Researcher: The target is the transcriptional coactivator p15 (PC4) C-terminal domain-containing protein from Eubacteriales: MTERVGEIRFEITEQIGVIKPYPSGWNRELNLVSWNGTSAKYDIRDWSADHDHMSRGLTFHPSEMRKILSLLSDRDV

The starting design is an 87-residue minibinder: SLKELVEEAKEIMDEQQLAMMLQEALGDPEKAAKASKKGEKLISEVESGEAKDPEKNYYAKSGFIKAILEGDEKLAKKFLELAKKLN

Predicted complex (target, then binder):
Amino acid sequence: MTERVGEIRFEITEQIGVIKPYPSGWNRELNLVSWNGTSAKYDIRDWSADHDHMSRGLTFHPSEMRKILSLLSDRDV
Amino acid sequence: SLKELVEEAKEIMDEQQLAMMLQEALGDPEKAAKASKKGEKLISEVESGEAKDPEKNYYAKSGFIKAILEGDEKLAKKFLELAKKLN
Repeated sequence: MTERVGEIRFEITEQIGVIKPYPSGWNRELNLVSWNGTSAKYDIRDWSADHDHMSRGLTFHPSEMRKILSLLSDRDV
Repeated sequence: SLKELVEEAKEIMDEQQLAMMLQEALGDPEKAAKASKKGEKLISEVESGEAKDPEKNYYAKSGFIKAILEGDEKLAKKFLELAKKLN
């Protein structure tokens, strides 16, 4: 339980869009997020309206997001 | 054990969410306590099969984190099960 209690910070460098709104005011969002000053990565997770709280999520390097887009290019989504 | 419960919680919390919630609980205990209290009310009110709601899920996870930090394994287990139902 003591392996990483240090500071973590994030910065949403670009709000790309809301995927799904919830009645509570939380939203499932796609954003670019920088964690602890690193280069921004695509990030999908649920956020409170003020972005003060978050759910679990997934992060994607730009190359991974390009692969996702490639995989979806032939589908009727 | 508390360590085992934290490892199990990683099934429903990613590294970023876990780190942020721990940081909040340690750095702003009053805010974390308020969120945990909302989670406690959910334990008595939530039935299995209730619609998913990220806000309620957050409160359940907040209760879990606070119980872990206080060493309350029994309460931590209750919150973990609630958070799984709401996830």

What does the site look like?

Modeller: The target's strands supply aromatic residues, including Tyr22, Trp26 and Trp35, along with charged Arg45 and Asp46. Its loops contribute Ile8 and the stretch from Asp52 to Gly57. The binder meets them mainly through helices 2 and 4 and the loop after helix 1. All structures and binding outcomes here come from computation, not from experiment.

Researcher: How does the binder change p.Ala9Val, in helix 1, fare?

Modeller: It ranks better and becomes the working design. Neither alanine nor valine makes a lasting contact with the target, so the interface does not explain the gain.

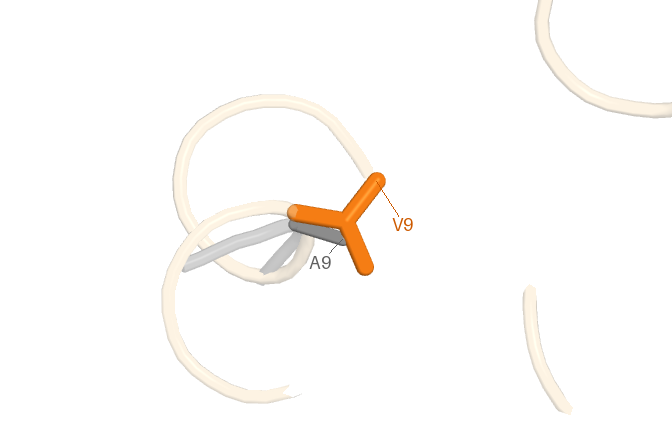
The binder's p.Ala9Val, with no target residue near enough to draw; close-ups show old side chains in gray, new ones in orange and target residues in blue. These views use one predicted model apiece and draw its polar contacts as dashes; the text follows the consensus of the predictions, so the two can differ.

Researcher: What about p.Glu55Ser, in helix 4?

Modeller: The modelled interaction gets weaker. Glutamate lies against the target's Ser24 and Trp26, whereas serine reaches only Trp26. The binder's Glu24 gains a hydrogen bond to target His53, apparently without making up the loss.

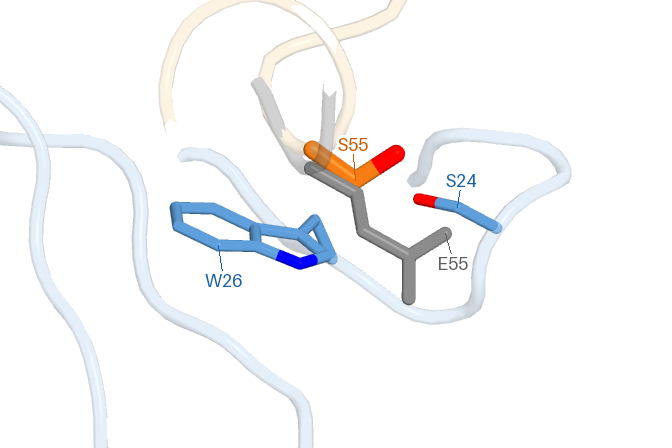
The change p.Glu55Ser beside target Ser24 and Trp26.

Researcher: And p.Glu55Asp, which keeps the charge?

Modeller: It ranks worse. Aspartate hydrogen-bonds to target Trp26 and touches His53, but misses Ser24, and helix 2 loses some packing. Both shorter replacements give up Ser24, suggesting that glutamate's reach matters. Glu55 stays.

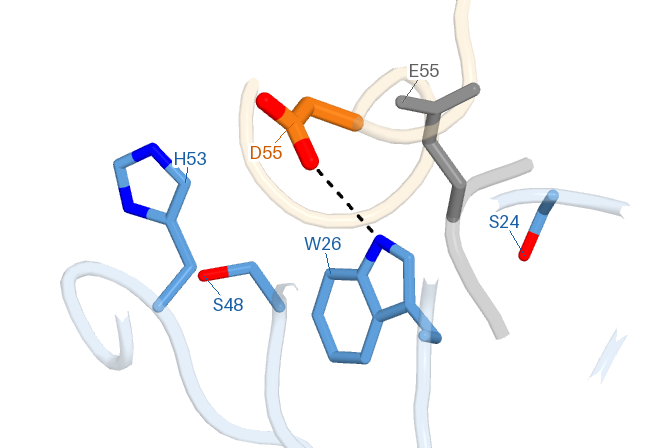
The change p.Glu55Asp with target Ser24, Trp26, Ser48 and His53.

Researcher: What comes of p.Asp14Ser + p.Gln17Glu, in the first loop and helix 2?

Modeller: The pair is predicted to be severely damaging, and the binder has no reliable placement. In the working design, Asp14 forms a salt bridge with target Arg45 and a hydrogen bond to the Gly57 backbone, while Gln17 bonds to the backbone of target Met54 and Arg56. This candidate cannot apportion the blame.

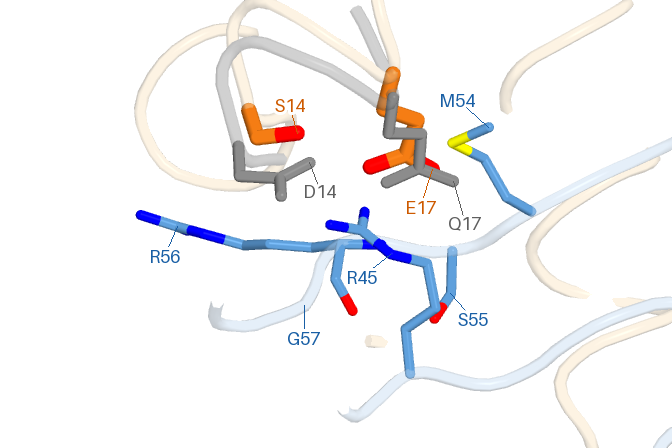
The changes p.Asp14Ser + p.Gln17Glu near target Arg45 and Met54 to Gly57.

Researcher: How does p.Pro54Asp do, in helix 4?

Modeller: It is predicted to bind worse. Proline nestles against the target's Tyr22, Trp26 and Asp46. Aspartate loses Tyr22 and brings a negative charge close to Asp46, probably a poor exchange for a nonpolar ring, even though the binder's Lys52 now pairs with Asp46.

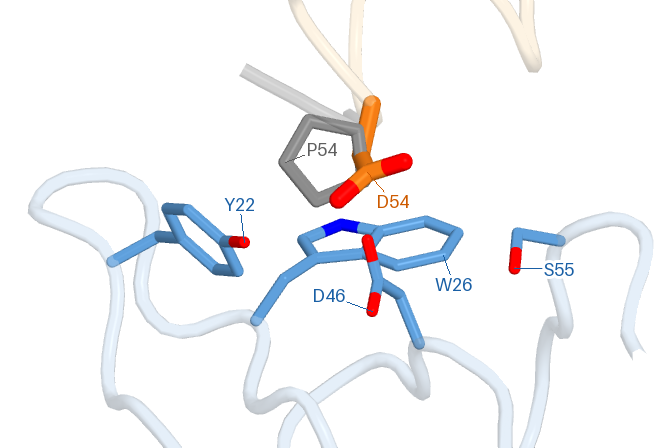
The change p.Pro54Asp among target Tyr22, Trp26, Asp46 and Ser55.

Researcher: And p.Gln23Glu + p.Pro54Thr, in helices 2 and 4?

Modeller: That ranks far worse, with no trustworthy binding arrangement. Glutamate cannot normally donate a hydrogen bond as Gln23 may do to the target's Ile8 backbone, and threonine removes the proline ring from the aromatic patch. Either or both could be responsible.

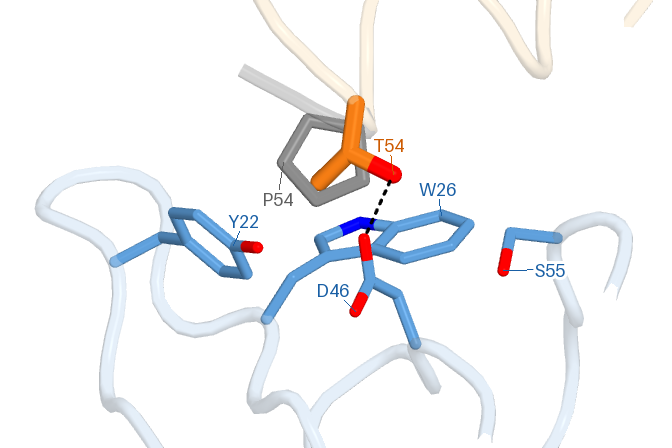
The p.Pro54Thr part of the pair, with target Tyr22, Trp26, Asp46 and Ser55.

Researcher: What does p.Gln23Met do by itself?

Modeller: It is predicted to be neutral, so Gln23 remains. Methionine gives up the backbone hydrogen bond but lies along target Gly6, Glu7 and Ile8. The broader packing may offset the lost bond.

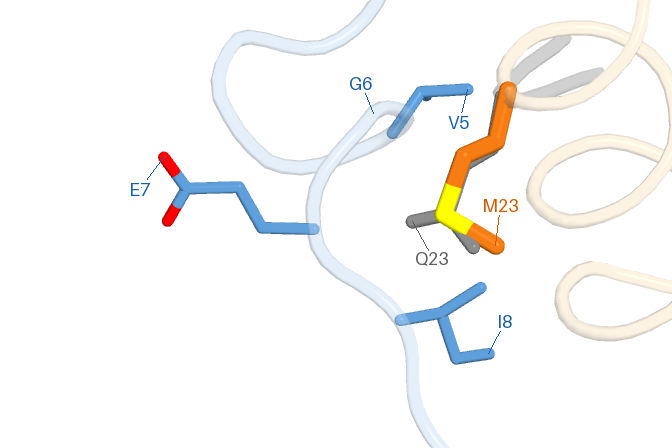
The change p.Gln23Met alongside target Val5 to Ile8.

Researcher: What about p.Lys52Arg, in the loop before helix 4?

Modeller: It ranks about the same and is not kept. Both long, positive side chains merely graze target Tyr22, so little changes at the interface.

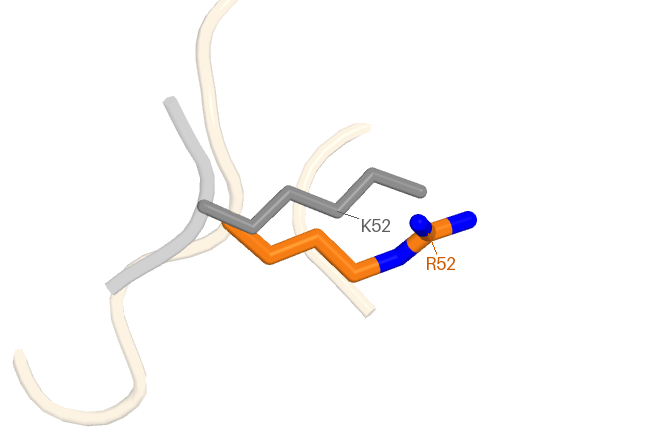
The change p.Lys52Arg, with no target residue near enough to draw.

Researcher: How does p.Gln16Glu fare, in helix 2?

Modeller: It is predicted to be deleterious. Both residues rest against target Ile8 and Trp35, so the contacts show no obvious cause. A charge may be harder to accommodate than a neutral amide beside these hydrophobic groups.

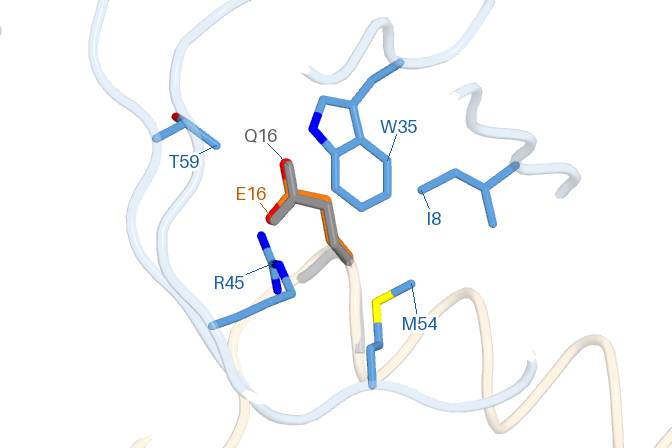
The change p.Gln16Glu with target Ile8, Trp35, Arg45, Met54 and Thr59.

Researcher: And p.Asp14Asn?

Modeller: It is predicted to bind far worse, and its position on the target becomes uncertain. Asparagine is about the size of aspartate but uncharged, so losing the salt bridge to target Arg45 is a likely cause.

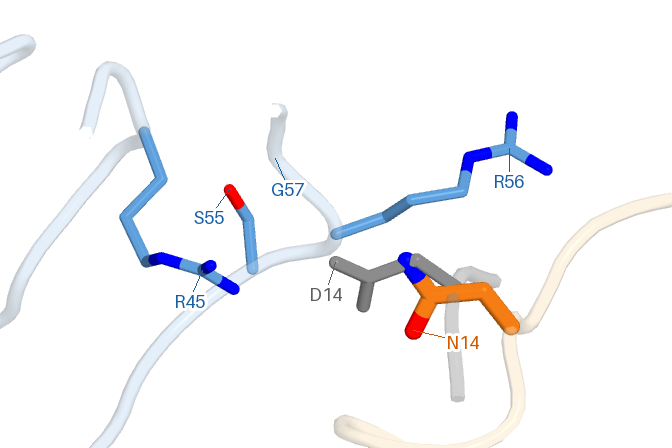
The change p.Asp14Asn near target Arg45, Ser55, Arg56 and Gly57.

Researcher: What happens with p.Lys52Tyr + p.Asn57Ser?

Modeller: The modelled interaction gets stronger, and both changes enter the working design. Where lysine only brushed target Tyr22, tyrosine settles against Tyr22 and Asp46 and hydrogen-bonds to the latter. Binder position 57, in helix 4, has no persistent target contact before or after. Elsewhere, binder Leu26 meets target Val5, and binder Asp53 loses its bond to target Ser24. The tyrosine is a plausible contributor, but its effect is not isolated.

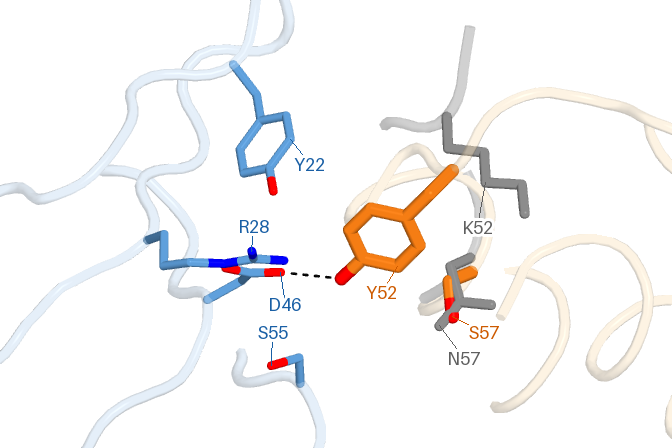
The changes p.Lys52Tyr + p.Asn57Ser with target Tyr22, Arg28, Asp46 and Ser55.

Researcher: How does p.Asp14Glu compare with that design?

Modeller: It ranks far worse. Yet glutamate keeps the salt bridge to target Arg45, the packing against Arg56 and the bond to the Gly57 backbone, so the contacts do not account for the drop. Charge alone seems insufficient; the extra methylene may strain the fit.

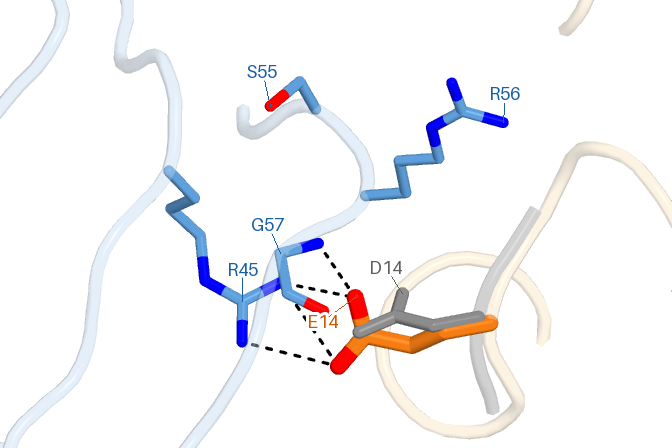
The change p.Asp14Glu near target Arg45, Ser55, Arg56 and Gly57.

Researcher: And p.Leu22Phe, in helix 2?

Modeller: It is predicted to be tolerated, with no gain, so leucine stays. The binder's residues 22 and 26 both lose touch with target Val5, which suggests that this patch contributes little.

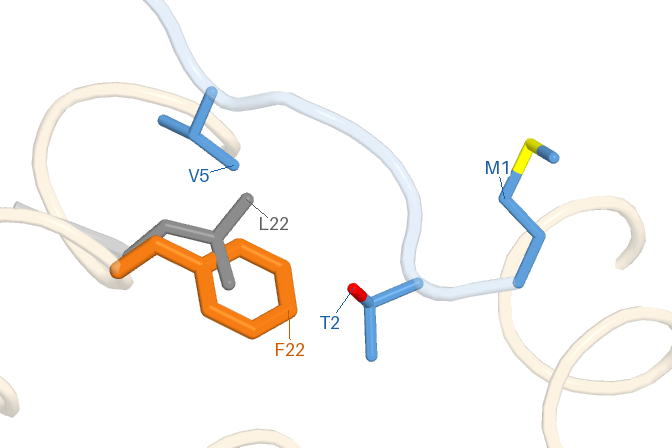
The change p.Leu22Phe near target Met1, Thr2 and Val5.

Researcher: What does p.Asp14Ser do alone?

Modeller: The modelled interaction gets much weaker. Serine still touches target Arg56, but being short and neutral, it keeps neither the Arg45 salt bridge nor the Gly57 backbone bond.

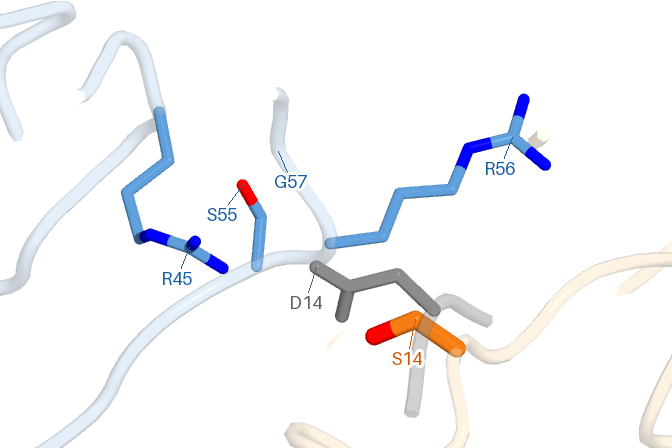
The change p.Asp14Ser near target Arg45, Ser55, Arg56 and Gly57.

Researcher: And p.Asp14Asn, now that the working design carries Tyr52 and Ser57?

Modeller: It is predicted to be strongly deleterious here too. Asparagine only skims target Arg56 and Gly57, without the salt bridge or backbone bond. The binder's Gln16 picks up a hydrogen bond to target Arg45, and Ile12 replaces Glu11 in bonding to Arg56, but these appear to be poor substitutes.

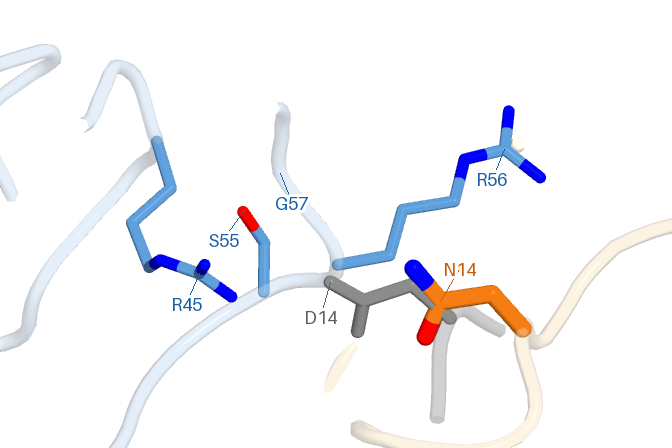
The change p.Asp14Asn with target Arg45 and Ser55 to Gly57.

Researcher: What about p.Lys31Leu + p.Pro54Trp, in helices 3 and 4?

Modeller: The candidate is predicted to bind far worse and finds no dependable docking position. Leucine cannot replace Lys31's salt bridge to target Asp52, and tryptophan may be too bulky for proline's place against target Tyr22 and Trp26. Their effects cannot be separated.

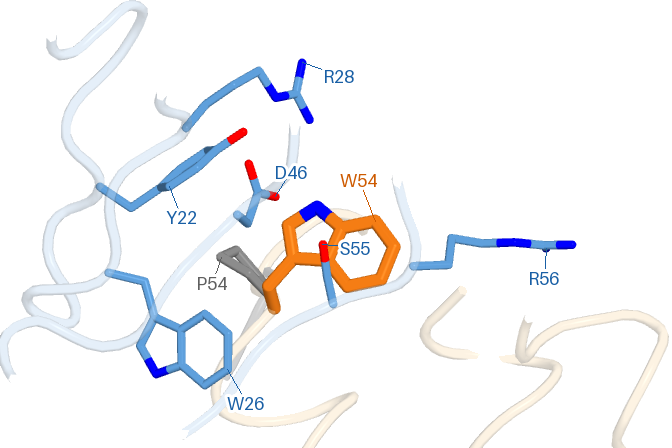
The p.Pro54Trp part of the pair, with target Tyr22, Trp26, Arg28, Asp46, Ser55 and Arg56.

Researcher: And p.Asp14Ser + p.Pro54Ala?

Modeller: It ranks far worse, with the complex too uncertain to read contacts from. Serine removes the charge facing target Arg45, and alanine offers the aromatic patch less surface. Since p.Asp14Ser alone causes a large drop, this says little about alanine.

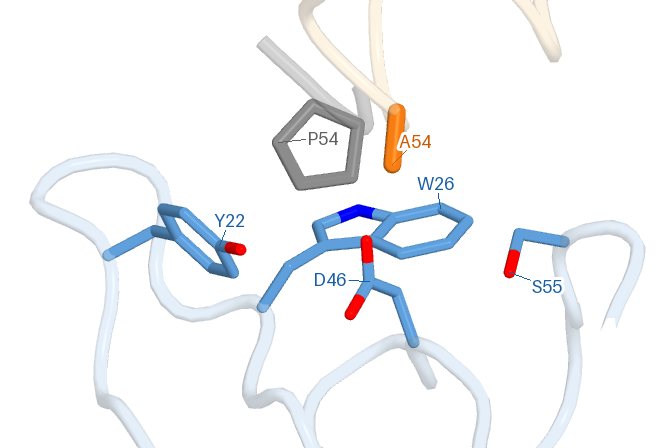
The p.Pro54Ala part of the pair, with target Tyr22, Trp26, Asp46 and Ser55.

Researcher: How does p.Glu45Lys fare, in helix 3?

Modeller: It is predicted to be advantageous and joins the working design. Neither side chain holds a contact with the target. Binder Glu24 gains a hydrogen bond to target His53, but that also appears with p.Glu55Ser, which ranks worse, so the reason remains unclear.

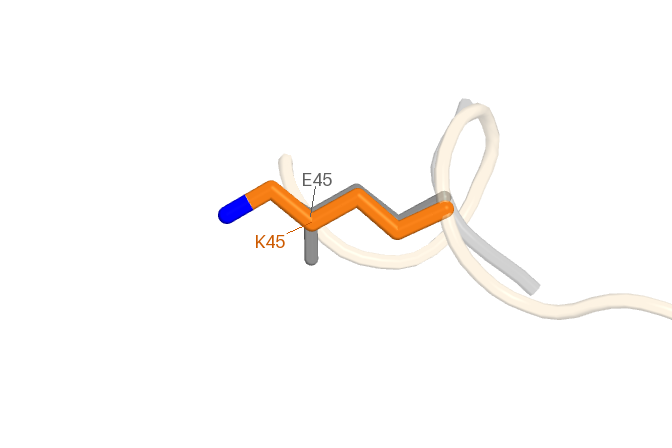
The change p.Glu45Lys, with no target residue near enough to draw.

Researcher: Which design is best overall?

Modeller: The one carrying p.Ala9Val + p.Glu45Lys + p.Lys52Tyr + p.Asn57Ser: SLKELVEEVKEIMDEQQLAMMLQEALGDPEKAAKASKKGEKLISKVESGEAYDPEKSYYAKSGFIKAILEGDEKLAKKFLELAKKLN

It ranks far better than the starting design, and its interface is predicted with confidence.

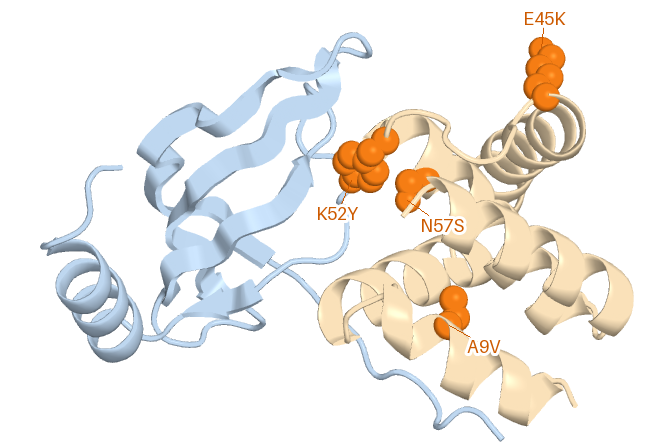
The whole final complex, with the target pale blue, the binder pale orange and side chains that differ from the start as orange spheres.

Researcher: So what does this target want from a binder?

Modeller: Most clearly, the predictions favor aspartate at binder position 14, facing target Arg45 and the Gly57 backbone. Both its charge and its length seem to matter.

Around target Tyr22, Trp26 and Asp46, they favor compact, nonpolar proline at binder position 54 and the reach of glutamate at 55. Tyrosine at 52 adds a ring and a hydrogen bond, though its benefit is seen only together with Ser57. Binder Val9 and Lys45 are favored without touching the target.

In helix 2, neutral glutamine is preferred at 16, beside target Trp35, while 23 accepts glutamine or methionine against target Ile8. The modelled interface also uses binder Gln17 for backbone bonds, Met20 for hydrophobic packing, Lys31 for a salt bridge and Tyr58 against target Trp26 and His53, though none is changed on its own.

The predictions argue against replacing the binder's Asp14, even conservatively, shortening its Glu55, or putting a negative charge at its positions 16 or 54.